User: The target is a hemerythrin-like domain-containing protein from the Cyanobacteriota/Melainabacteria group.

Target sequence: MGENAQGDAHVVDMLRADHGQIRELLSRLEMADKAEQDRVLADLFLDLRIFSVLEQQFFYPSLSPIVDEKQILELGKELYFMLTLMLELESTYASEEPLQTTLAQLRVCFDQHVTKDEGLFKQMERWAVDCRSQLSIVADKMEVYRVELKQKLCRNFKAQCQNSFAPPALVHRRCA

Starting minibinder: SSSKIAKIFLSILFAMIEILETMGGISSEFRKILIELLKEARGKSPDELEEFGKDLEKKNPELYKKIVEFADRL

A model of the two together, with the target as the first chain:
């Protein structure tokens, strides 16, 4: 439909939805019992990984005309740092050790990152009026890649398990 | 320029995470090497990442080449 006046809003709405979903998963993990932790960790890893790739490969590069390259590099480094905390969280879970310390670190890092993303959304408002079609193309590419990446990660998970059934939470998040 | 090198190496770090998450066929030795590199790079500034990447390429060019080849498949 011709809601073209909000072309930049589509990218922003997409990323805000990702922010909300990841925050929800972090909160559920903080309160989850052991059986629920397995499902929530799988969902968190999938969503955080997809989010990080979309920002690193599509969103941040699209901002190069209006954002300093060193700032973009720092944001990418934050995504990298969050992914290393996620790997540590999975290792801690596999070792049956308490998750609280690593999870608290991840929550702080993610909340700070969301705040920085919101600052970028504000910077985009004036620029996006002039560049709506370009941002719409970026949003379309992100949507296509999200589907492809989710399918790739779901296939790799099944291959690693060999005889496994997909966890219900992963299937619920539309792996198929 | 130094920003370009740091950006390339950051992309390589993302690729290392993907290798660890998706590959069942890598040797335990290679897996340990990747985990060690990821831990060492954690917390480095962009300038320090550039130096880390240059040092890795110099000290272990075959490892660097393999990682870059995987990253090019993104």

Expert: Every structure here, like every gain, loss or neutral effect, is computed rather than measured.

User: The first step swaps binder Phe14 to Met. What happens?

Expert: Phe14, in helix 1, rests against the target's Gln56, Leu79, Tyr80 and Leu83. The swap is predicted to weaken binding. Met keeps only Tyr80 and Leu83, so a slim chain probably fills this hollow less well than a ring.

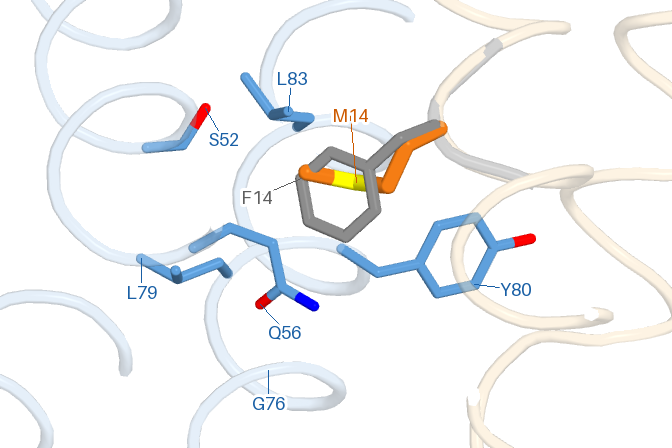
Phe14 to Met near target Gln56, Leu79, Tyr80 and Leu83, with the old side chain gray, the new one orange and target residues blue. These views use one predicted model apiece and draw its polar contacts as dashes; only those that persist from model to model count as bonds in the text.

User: What about Ala41 to Ile, in the binder's helix 2?

Expert: Ala41 lies against target Tyr80. The result is a large predicted loss, with no reliable bound arrangement. A bulkier, purely hydrophobic group may fit poorly here, but there are no contacts to check.

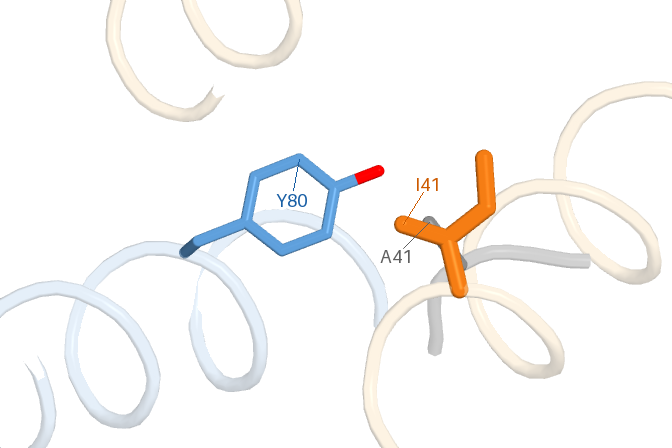
Ala41 to Ile beside target Tyr80.

User: And binder Glu21 to Phe?

Expert: Glu21, in helix 1, touches target Phe45 and Leu87 and forms a salt bridge with Arg49. This swap is predicted to strengthen binding greatly, and it becomes the incumbent. The ring retains those neighbors and adds Met86, Glu90 and Leu170, while its backbone hydrogen-bonds to Gln160. Covering this largely hydrophobic patch seems worth more than the salt bridge.

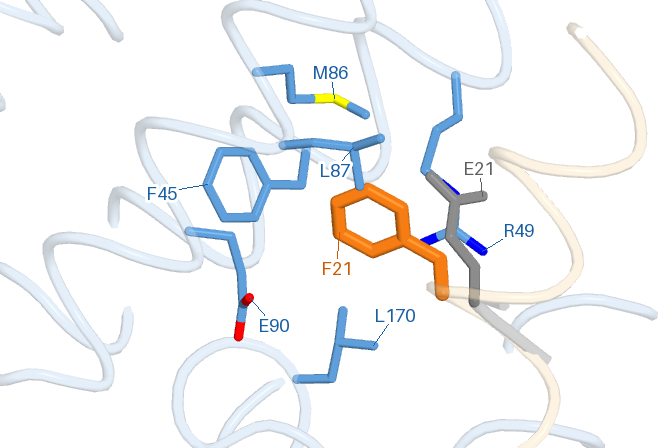
Glu21 to Phe among target Phe45, Arg49, Met86, Leu87 and Glu90.

User: Suppose the binder takes Gly25 to His and Arg42 to Phe.

Expert: Gly25, in a loop, has no lasting target contact. Arg42, in helix 2, leans on target Phe81, hydrogen-bonds to Thr84 and pairs with Glu88. The combination is expected to hurt badly. His25 stays clear of the target, Phe42 meets Lys77, Glu78 and Phe81, and the binder shifts. Losing arginine's polar bonds is a plausible cause, though neither swap is isolated.

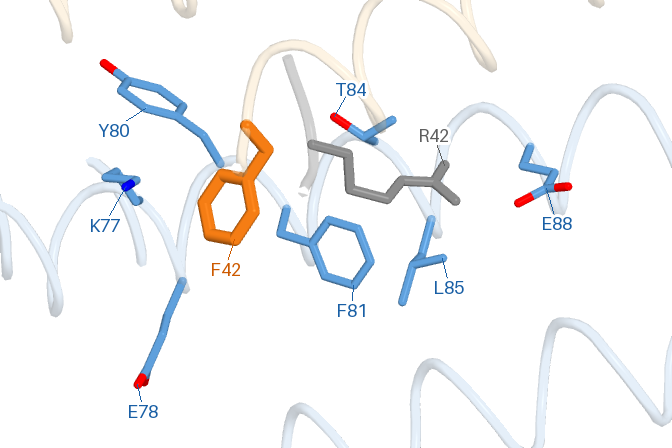
Arg42 to Phe near target Lys77, Glu78, Phe81, Thr84 and Glu88.

User: How about Leu13 to Gly, Ala41 to Val, Arg42 to Gln and Pro46 to Thr?

Expert: Binder Leu13 and Ala41 touch target Tyr80, Arg42 holds Phe81, Thr84 and Glu88, and Pro46, in helix 3, meets Leu73, Glu74 and Lys77. Together they bring a large predicted loss. No dependable complex emerges, so blame cannot be assigned, although glycine generally destabilizes helices.

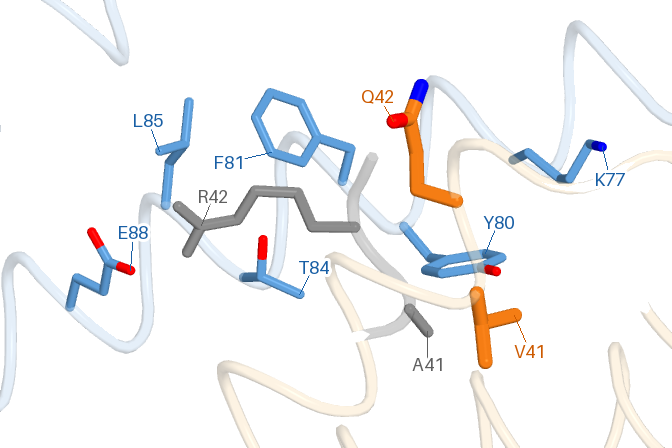
Arg42 to Gln and Ala41 to Val near target Tyr80, Phe81, Thr84 and Glu88.

User: What does binder Glu18 to His do?

Expert: Glu18, in helix 1, forms a salt bridge with target Arg49. Replacing it is predicted to weaken binding sharply. His touches Arg49 and Val53 but lacks the negative charge, which probably explains the drop.

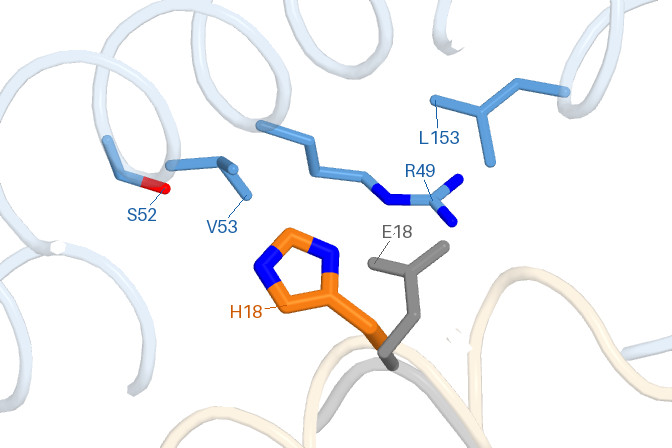
Glu18 to His near target Arg49 and Val53.

User: And Glu18 to Asp?

Expert: Starting from that same bridge to target Arg49, this is a predicted loss. Asp still makes the bridge, but binder Phe21 loses touch with Arg49. The shorter acid may hold the arginine in a less useful position.

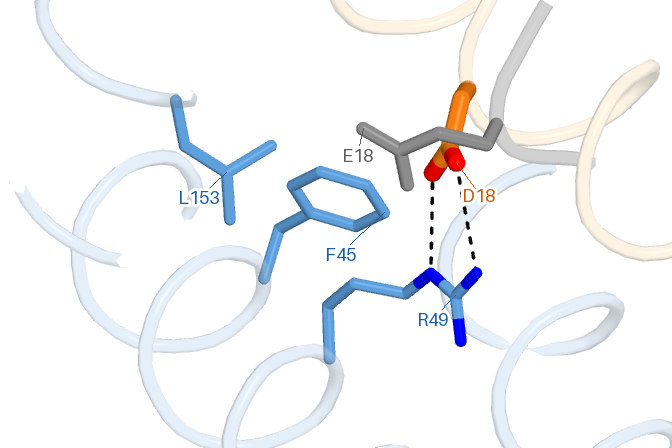
Glu18 to Asp near target Phe45 and Arg49.

User: Take Glu18 to Lys, Phe21 to Glu, Pro46 to Ala and Leu74 to Ile, all in the binder.

Expert: Glu18 pairs with target Arg49, Phe21 covers the patch around Phe45 and Leu87, and Pro46 meets Leu73, Glu74 and Lys77. The backbone of the binder's terminal Leu74 bonds to target Lys152. The set is expected to hurt severely. Lys18 puts a positive charge near Lys152, Glu21 covers less of the patch, and Ala46 only grazes its neighbors, while Ile74 keeps the backbone bond. Undoing Phe21 likely contributes, and charge repulsion may too.

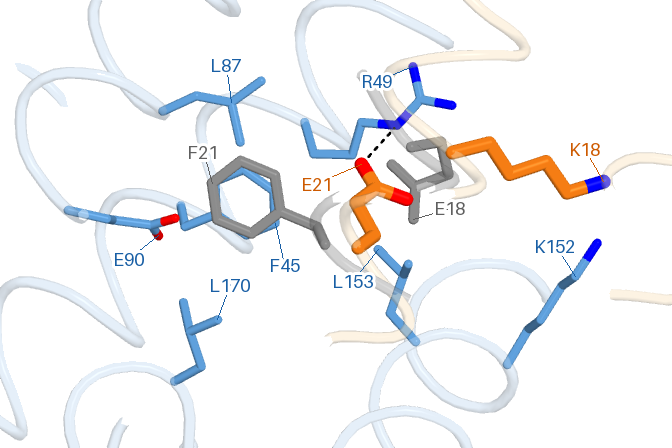
Phe21 to Glu and Glu18 to Lys near target Phe45, Arg49, Leu87 and Lys152.

User: What about Gly24 to Glu, in the loop after the binder's helix 1?

Expert: Gly24 just brushes target Gln160. The swap is predicted to weaken binding. Glu reaches Ala159, but binder Thr22 loses its backbone bond to Gln160. The turn may need glycine's flexibility.

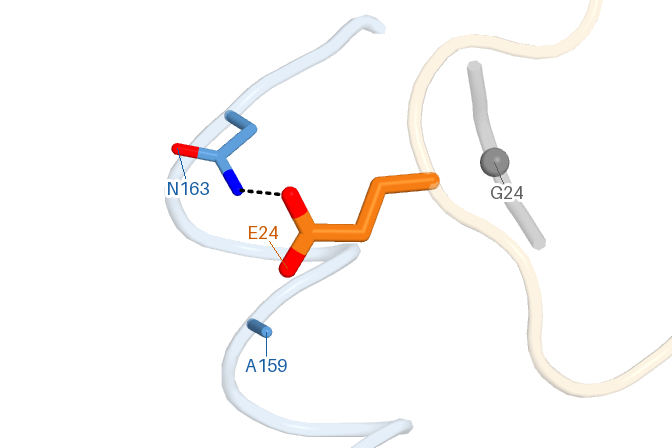
Gly24 to Glu near target Ala159 and Asn163.

User: How do binder Ser3 to Tyr and Lys7 to Arg fare together?

Expert: Ser3, near the N-terminus, skims target Glu69 and Leu73, and Lys7, in helix 1, pairs with Glu69. A predicted gain makes this the incumbent. Tyr3 settles against Lys70 and Leu73, and Arg7 preserves the salt bridge. The ring's added surface could be the reason, but the swaps are not separated.

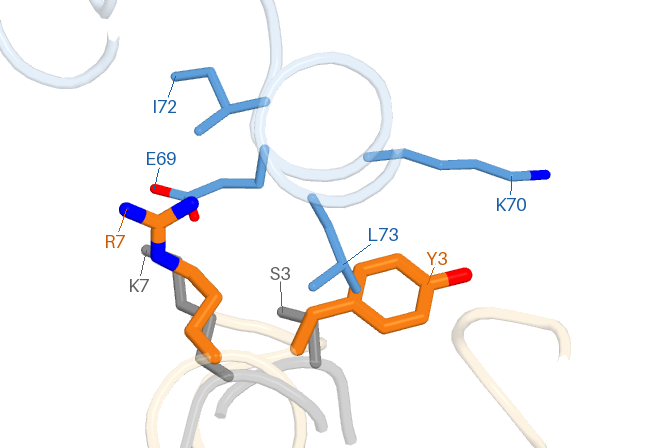
Ser3 to Tyr and Lys7 to Arg near target Glu69, Lys70 and Leu73.

User: Next are binder Met23 to Gly and Arg42 to Lys.

Expert: Met23, in a loop, makes no steady contact, while Arg42 engages target Phe81, Thr84 and Glu88. The pair is expected to hurt. Gly23 also stays off the target, and Lys42 retains only Phe81, which points tentatively to the lost polar bonds.

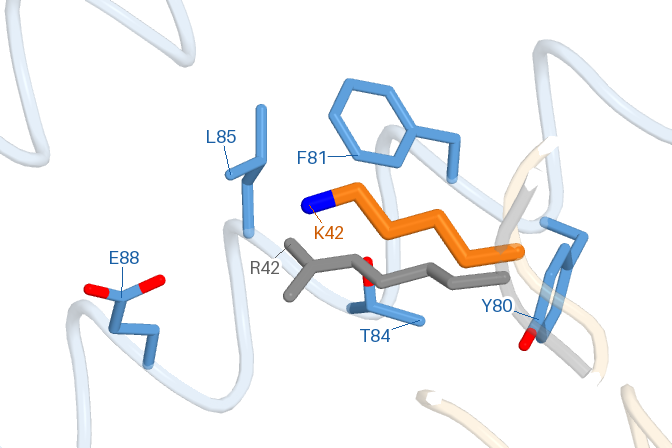
Arg42 to Lys near target Phe81, Thr84 and Glu88.

User: And Arg42 to Lys alone?

Expert: With the same arginine contacts at stake, this is also predicted to weaken binding. Lys again touches just target Phe81. Positive charge appears insufficient: arginine's longer reach and forked tip probably let it bond to Thr84 and Glu88 at once.

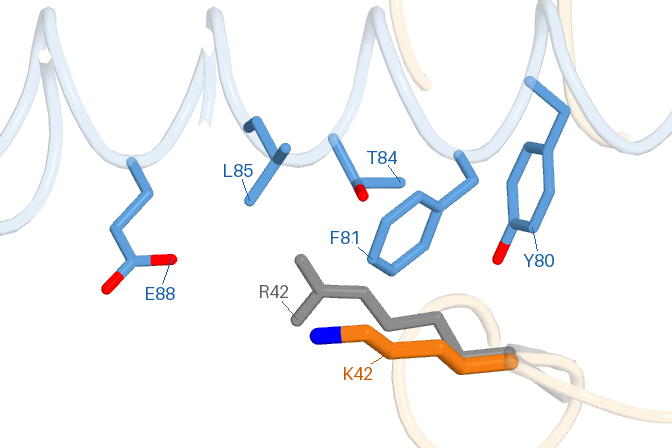
The lone Arg42 to Lys swap near target Phe81, Thr84 and Glu88.

User: What of binder Ser1 to His with Arg42 to Ser?

Expert: Ser1, at the chain's tip, hardly reaches target Glu69, and Arg42 has its usual partners, Phe81, Thr84 and Glu88. The outcome is a predicted loss. His1 finds no stable contact, and Ser42 only grazes Lys77, Tyr80 and Phe81. Serine is presumably too short to replace arginine's bonds.

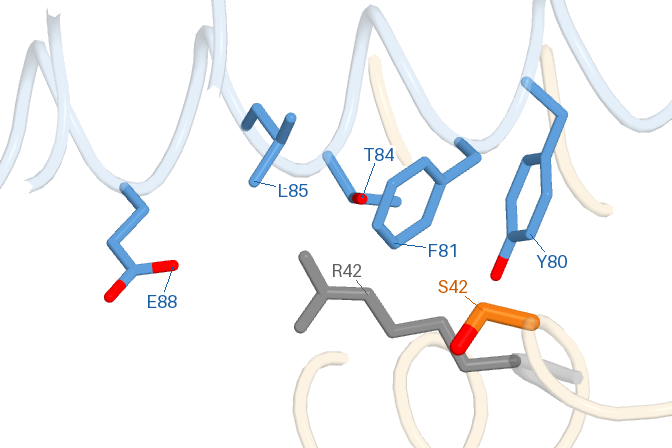
Arg42 to Ser near target Tyr80, Phe81, Thr84 and Glu88.

User: Consider Ile17 to Val, Thr22 to Asp, Ala41 to Thr and Pro46 to Ile.

Expert: Binder Ile17, in helix 1, sits against target Tyr80, Leu83 and Leu87, and loop residue Thr22 brushes Arg49, Asn156 and Gln160. Ala41 touches Tyr80, and Pro46 now meets Lys70, Leu73 and Glu74. This step is expected to help and becomes the incumbent.

Val17 keeps the same neighbors, Asp22 skims Gln160, and Ile46 lies on Leu73, Glu74 and Lys77. Thr41 hydrogen-bonds to Tyr80, which loses its bond to the backbone of binder Leu38. That hydroxyl might explain why Thr is accommodated where Ile was not, but no single swap can take the credit.

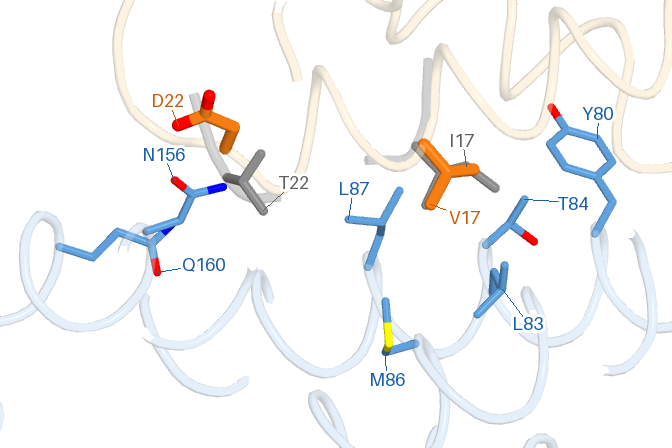
Ile17 to Val and Thr22 to Asp near target Tyr80, Leu83, Leu87 and Gln160.

User: And binder Phe21 to Leu?

Expert: Phe21 contacts target Phe45, Arg49, Met86, Leu87 and Glu90. Predicted binding is essentially unchanged, so the incumbent stays. Leu keeps Arg49, Met86 and Leu87, suggesting that hydrophobic cover there matters more than aromaticity.

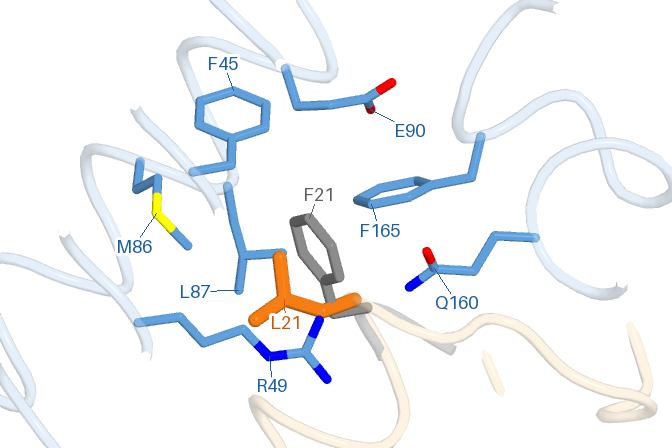
Phe21 to Leu among target Phe45, Arg49, Met86, Leu87 and Glu90.

User: Which design is best overall, and what does this target want?

Expert: The best carries Ser3 to Tyr, Lys7 to Arg, Ile17 to Val, Glu21 to Phe, Thr22 to Asp, Ala41 to Thr and Pro46 to Ile. It is predicted to bind far more strongly than the start, with a confidently modelled interface.

Final sequence: SSYKIARIFLSILFAMVEILFDMGGISSEFRKILIELLKETRGKSIDELEEFGKDLEKKNPELYKKIVEFADRL

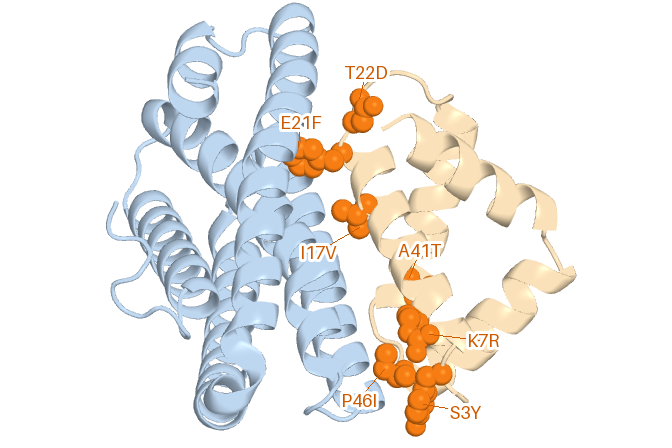
The final complex, with the target pale blue, the binder pale orange and side chains that differ from the start as orange spheres.

The predictions favor a hydrophobic face on binder helix 1. Leu10, Leu13, Phe14 and Val17 gather around target Tyr80, with Phe preferred over Met at 14, and Phe or Leu at 21 covers target Met86 and Leu87. Beside that face, they favor binder Glu18 for target Arg49 and binder Arg42 for target Thr84 and Glu88.

Binder Tyr3, Arg7 and Ile46 near target Leu73, and Thr41 at target Tyr80, have support only from combined swaps. The predictions argue against Ile at binder position 41, Glu at 21 or 24, and replacing Glu18 or Arg42, even with a residue of the same charge.